# Minibinder variants against a Ferritin/DPS domain-containing protein

The target is a Ferritin/DPS domain-containing protein from Planctomycetia.

Target sequence: MNNTIDILNRILGIHNASLVAYIKYAEPWVAHGQEEAMALVKDAIEDQERSVKMLGERILDLGGIVQPGAFPLTFTSFHDVSLDYLLNLLLVTQQDDINVIQQCVDSLEADTRDRAIAEEILGNAQAHLETFQEIVAGEAADA

Starting binder sequence: SMAGPMTREQLEELRAKAIAVIEGPDDDVESVEAVFDVLEAHADPAEAEEFVSVARGLVRKRVRTLLKYVVKNVDFYFEYGVPND

Every structure and effect described here comes from computational prediction, not from measurement.

## Along the binder's helix 4

What does Arg62Thr do to the starting binder? Arg62, in helix 4, rests against target His79. The replacement is predicted to be advantageous, and this mutant becomes the parent sequence, the one on which further replacements are made.

Thr62 keeps the contact with target His79 and adds target Thr76. Further along the helix, binder Tyr69 shifts its hydrogen bonding from the backbone of target Asn16 to that of Ala21 and Tyr22. The benefit may come mainly from removing a long, flexible, positively charged side chain.

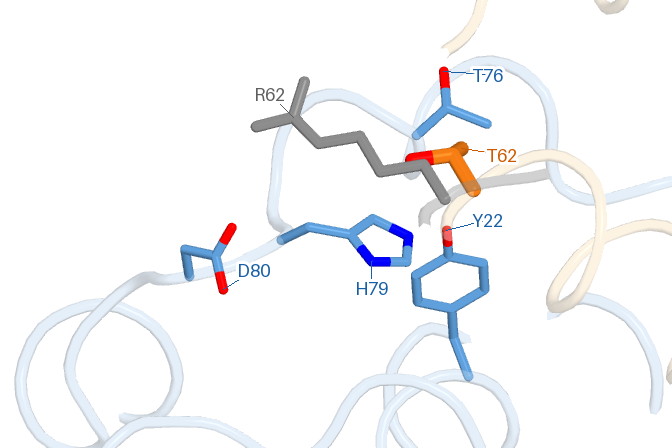
Arg62Thr is shown with the old side chain in gray, the new one in orange, and target Tyr22, Thr76, His79 and Asp80 in blue. Here and below, any dashes link polar atoms that lie close in one sampled model; only those that persist from model to model count as bonds in the text.

How does Lys72Tyr fare? Binder Lys72, also in helix 4, forms a hydrogen bond with target Asn16. The mutant is predicted to diminish binding and is set aside. Tyr72 keeps that bond and lies against the same asparagine, but binder Asn73 loses both its bond to target Asn16 and its contact with target Phe71. The bulky ring may be settling in at its neighbor's expense.

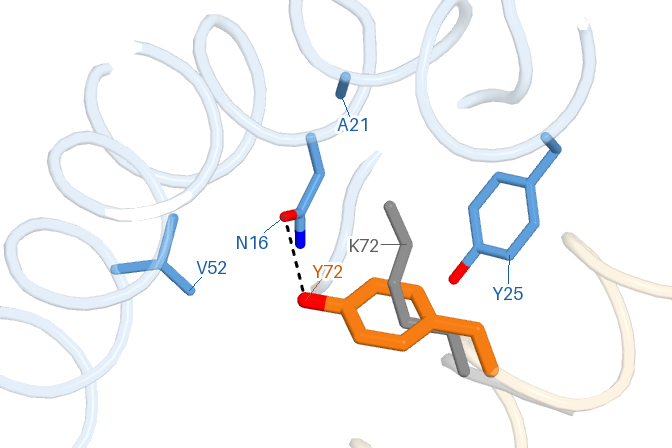
Lys72Tyr is shown with target Asn16, Ala21, Tyr25 and Val52.

## Around target Phe71, Leu73 and Val66

What follows from Phe51Asp/Tyr80His? Binder Phe51, in helix 3, meets target Phe71, while Tyr80, at the end of helix 4, covers target Gly56, Glu57 and Val66. The pair is predicted to be severely damaging, so the parent sequence stays. The binder can no longer be placed reliably on the target. A charge facing a hydrophobic ring is a plausible cause, but this mutant cannot separate the two replacements.

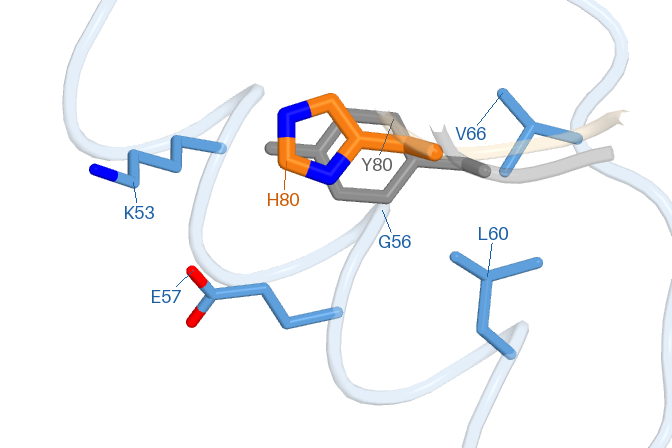
Tyr80His is shown with target Lys53, Gly56, Glu57, Leu60 and Val66.

What is the effect of Val70Ala/Asn73Asp in helix 4? Both binder residues touch target Phe71, and Asn73 also contacts target Pro68 and hydrogen-bonds to target Asn16. Predicted binding diminishes, and neither replacement is kept. Ala70 still reaches target Phe71, whereas Asp73 loses that ring and retains its other partners. Reduced nonpolar bulk, the new negative charge or both could be responsible.

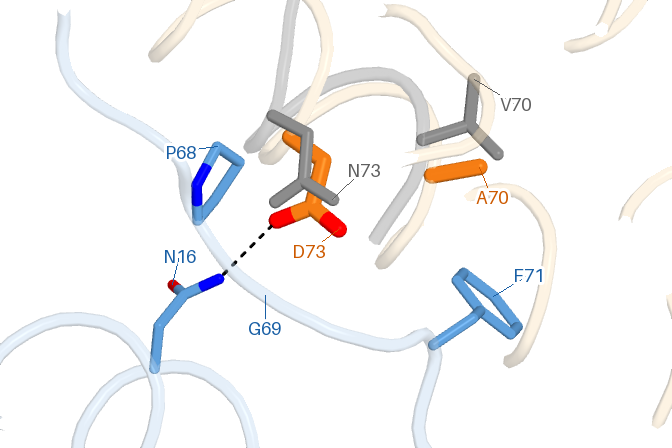
Val70Ala/Asn73Asp is shown with target Asn16, Pro68, Gly69 and Phe71.

How does the interface respond to Val54Phe? Binder Val54 sits in helix 3 against target Leu73. This replacement is predicted to be damaging and is dropped. Phe54 reaches target Thr76 as well as Leu73, but binder Asn73 parts from target Phe71 and binder Tyr69 switches one backbone partner. The larger side chain may nudge helix 4 out of position.

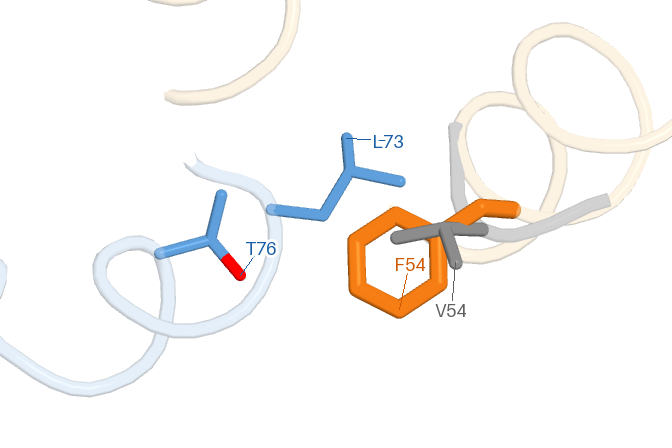
Val54Phe is shown with target Leu73 and Thr76.

What happens with Phe51Ser? Here the helix 3 ring that meets target Phe71 is the only thing changed. The mutant is predicted to diminish binding greatly and is discarded. No dependable arrangement of the complex emerges. A small polar serine probably cannot replace the ring-to-ring packing, and losing Phe51 could likewise be enough to explain Phe51Asp/Tyr80His.

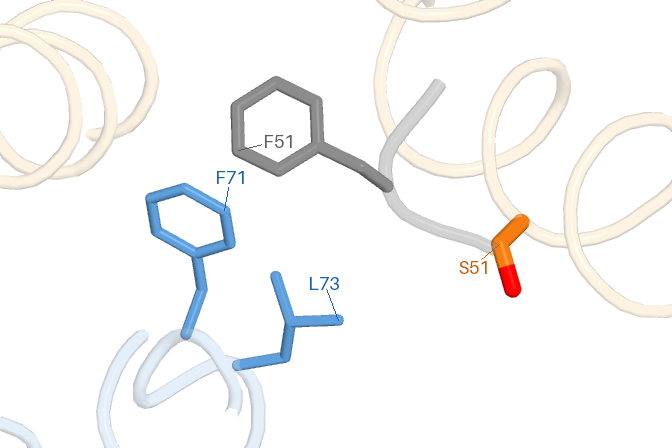
Phe51Ser, laid onto the earlier design's pose, is shown with target Phe71 and Leu73.

## The center and edges of the interface

What does Tyr69Asp do? From the middle of helix 4, binder Tyr69 nestles among target Tyr22, Tyr25, Phe71 and Pro72 and hydrogen-bonds to the target backbone at Ala21 and Tyr22. The predicted damage is large, and the parent sequence stands. The mutant's position on the target is too uncertain to assign contacts. Aspartate is probably too short to reach that backbone, and its charge would be costly to bury among rings.

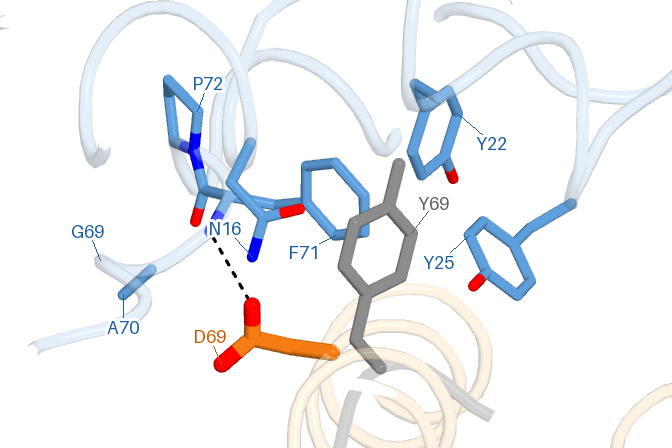
Tyr69Asp is shown with target Asn16, Tyr22, Tyr25, Phe71 and Pro72.

How does Glu50Val/Gly81Gln compare with the parent sequence? Binder Glu50, in helix 3, leans on target Leu73, and Gly81, in the loop after helix 4, only grazes target Ile65. The combination is predicted to diminish binding and is left behind. Val50 hardly reaches target Leu73, and Gln81 merely brushes target Ile65 and Val66. The cost could lie in the shorter reach of valine or the lost flexibility of glycine.

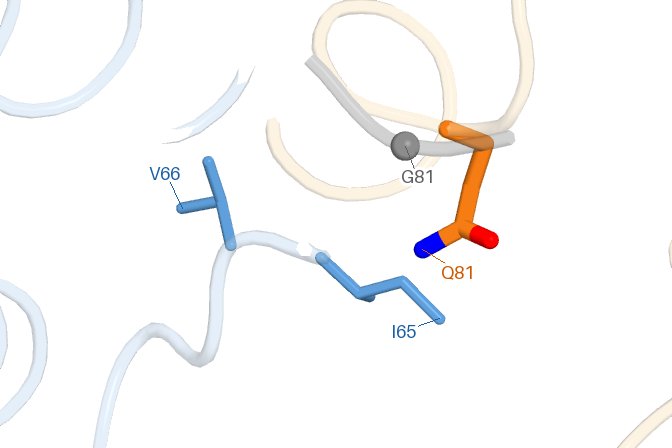
Gly81Gln is shown with target Ile65 and Val66.

What comes of Tyr80Glu? The binder's tyrosine lies across target Gly56, Glu57 and Val66. The replacement is predicted to be damaging, so it is not adopted. Glu80 makes only glancing contact with target Leu60 and Val66. A helical glycine leaves a flat patch that probably suits a ring, and target Glu57 may repel another acid.

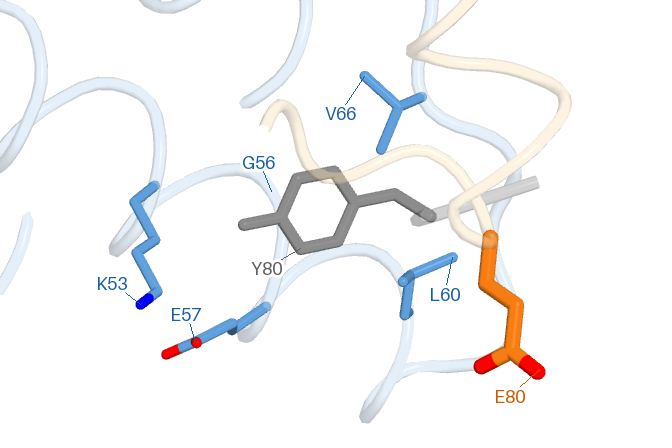
Tyr80Glu is shown with target Lys53, Gly56, Glu57, Leu60 and Val66.

What about Met2Phe? Met2, in the binder's N-terminal loop, touches target Phe71. The mutant is predicted to be tolerated, with no clear gain, and the parent sequence is unchanged. Phe2 touches the same ring, which suggests that either hydrophobic side chain can serve here.

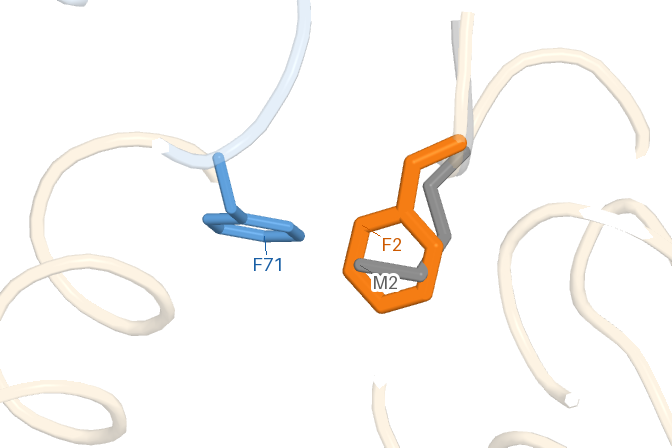
Met2Phe is shown with target Phe71.

How does Tyr69Val perform? It puts a small nonpolar residue where the binder's tyrosine bonds to the target backbone and meets target Tyr22, Tyr25, Phe71 and Pro72. Predicted binding diminishes sharply, and Tyr69 stays.

Val69 retains only target Tyr25 and Phe71, with no hydrogen bonds, and binder Met2, Phe51 and Val70 all lose contact with target Phe71. Hydrophobic character alone seems insufficient, so the site probably needs tyrosine's large ring, its hydroxyl or both.

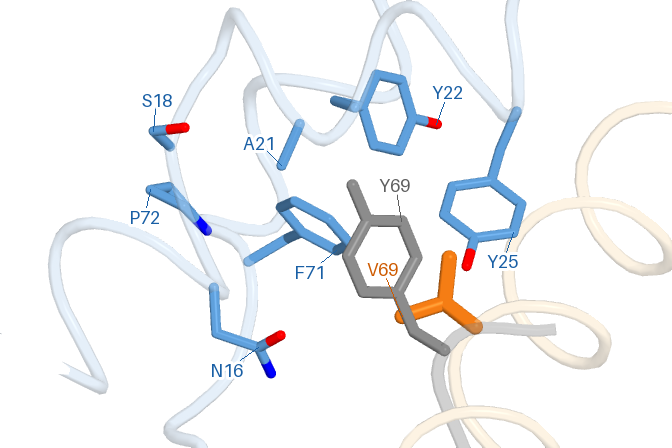
Tyr69Val is shown with target Ala21, Tyr22, Tyr25, Phe71 and Pro72.

## The ends of helix 4 and the N-terminal loop

What does Thr62Asn change? Binder Thr62 contacts target Thr76 and His79. Asparagine is predicted to be tolerated without advantage, so threonine remains. Asn62 gives up target Thr76 but sits against His79 and hydrogen-bonds to it. The new bond may offset the lost packing, or neither may matter much.

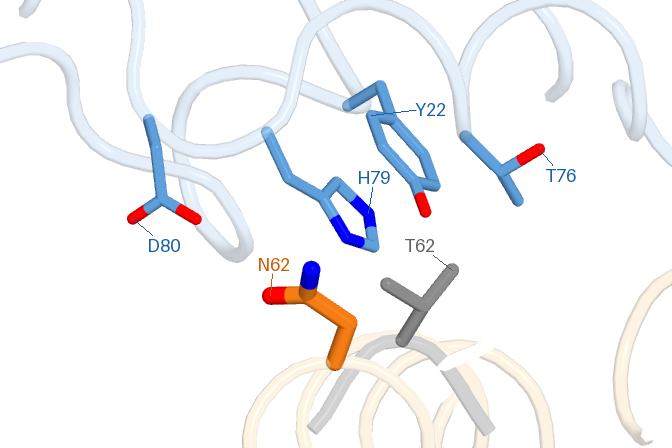
Thr62Asn is shown with target Tyr22, Thr76, His79 and Asp80.

Where does Phe76Leu/Tyr80Phe lead? Late in helix 4, binder Phe76 touches target Asn16, Val52 and Pro68, and binder Tyr80 covers target Gly56, Glu57 and Val66. Together the replacements are predicted to boost binding, and both enter the parent sequence.

Leu76 keeps target Val52 and Pro68. Phe80 retains the tyrosine's partners, adds target Lys53 and forms a hydrogen bond between its own backbone and that of target Val66. Elsewhere, binder Phe51 gains target Leu73. A smaller residue at 76 and a ring without a hydroxyl at 80 may let the helix settle more snugly, though neither can be credited alone.

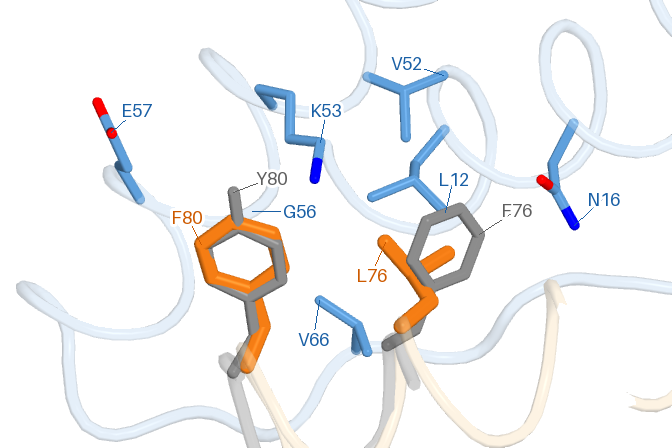
Phe76Leu/Tyr80Phe is shown with target Asn16, Val52, Lys53, Gly56, Glu57 and Val66.

What is the result of Phe80Met? Binder Phe80 spans target Lys53, Gly56, Glu57 and Val66. Methionine is predicted to be damaging and is not carried forward. Met80 picks up target Leu60 but loses Glu57 and the backbone bond to Val66. A flexible chain probably covers the surface over target Gly56 less well than a flat ring.

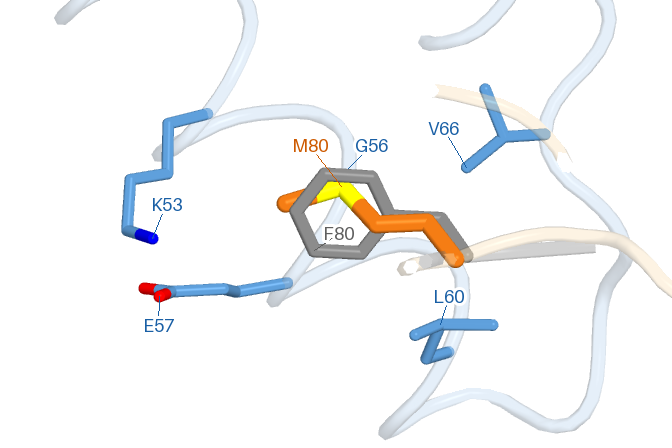
Phe80Met is shown with target Lys53, Gly56, Glu57, Leu60 and Val66.

How does Ala3Leu fare? Ala3, in the binder's N-terminal loop, has no consistent contact with the target. The mutant is predicted to be advantageous and becomes the parent sequence.

Leu3 reaches target Phe71, probably extending the hydrophobic cluster around that ring. Farther away, binder Tyr77 gains target Val66 and binder Pro83 gains target Ile65. Binder Phe80 loses its backbone hydrogen bond, which therefore seems dispensable.

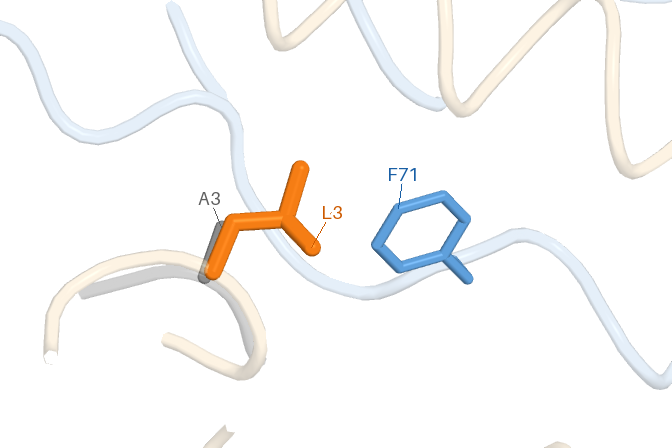
Ala3Leu is shown with target Phe71.

What does Met2Ile/Thr62Leu bring? Binder Met2 lies against target Phe71, and binder Thr62 against target Thr76 and His79. The pair is predicted to be tolerated, roughly matching the parent sequence, which is retained. Ile2 keeps target Phe71, while Leu62 touches only target His79. This fits the idea that binder position 62 need not reach target Thr76.

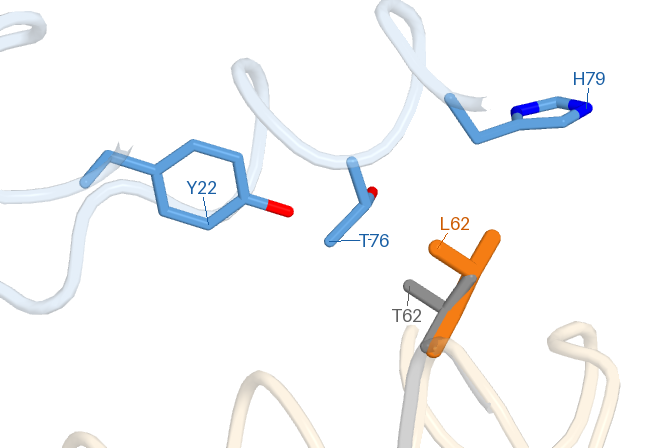
Thr62Leu is shown with target Tyr22, Thr76 and His79.

## The interface as a whole

The best design overall carries Ala3Leu/Arg62Thr/Phe76Leu/Tyr80Phe. Its interface is modelled with confidence, and it is predicted to bind far better than the starting binder.

Its sequence: SMLGPMTREQLEELRAKAIAVIEGPDDDVESVEAVFDVLEAHADPAEAEEFVSVARGLVRKTVRTLLKYVVKNVDLYFEFGVPND

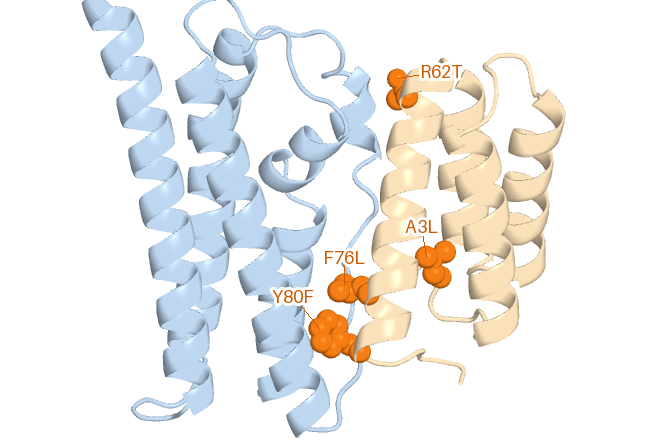
The whole final complex is shown with the target in pale blue, the binder in pale orange, and side chains that differ from the start as orange spheres.

The predictions favor an interface carried by aromatic residues at binder positions 51, 69 and 80. Tyr69 fits among the target's rings while bonding to its backbone, and Phe51 covers target Phe71 and Leu73. Every mutant lacking either suffers a large predicted loss. At position 80, a ring over target Gly56 is preferred to glutamate or methionine, and the best combination tried is Phe80 with Leu76.

Around these anchors, the predictions favor hydrophobic cover for target Phe71, with leucine at binder position 3 and a nonpolar residue at position 2. Position 62 accepts the uncharged threonine, asparagine or leucine in preference to arginine. The predictions argue against bulky rings at binder positions 54 and 72, even when they add contacts, and against the pairs Val70Ala/Asn73Asp and Glu50Val/Gly81Gln.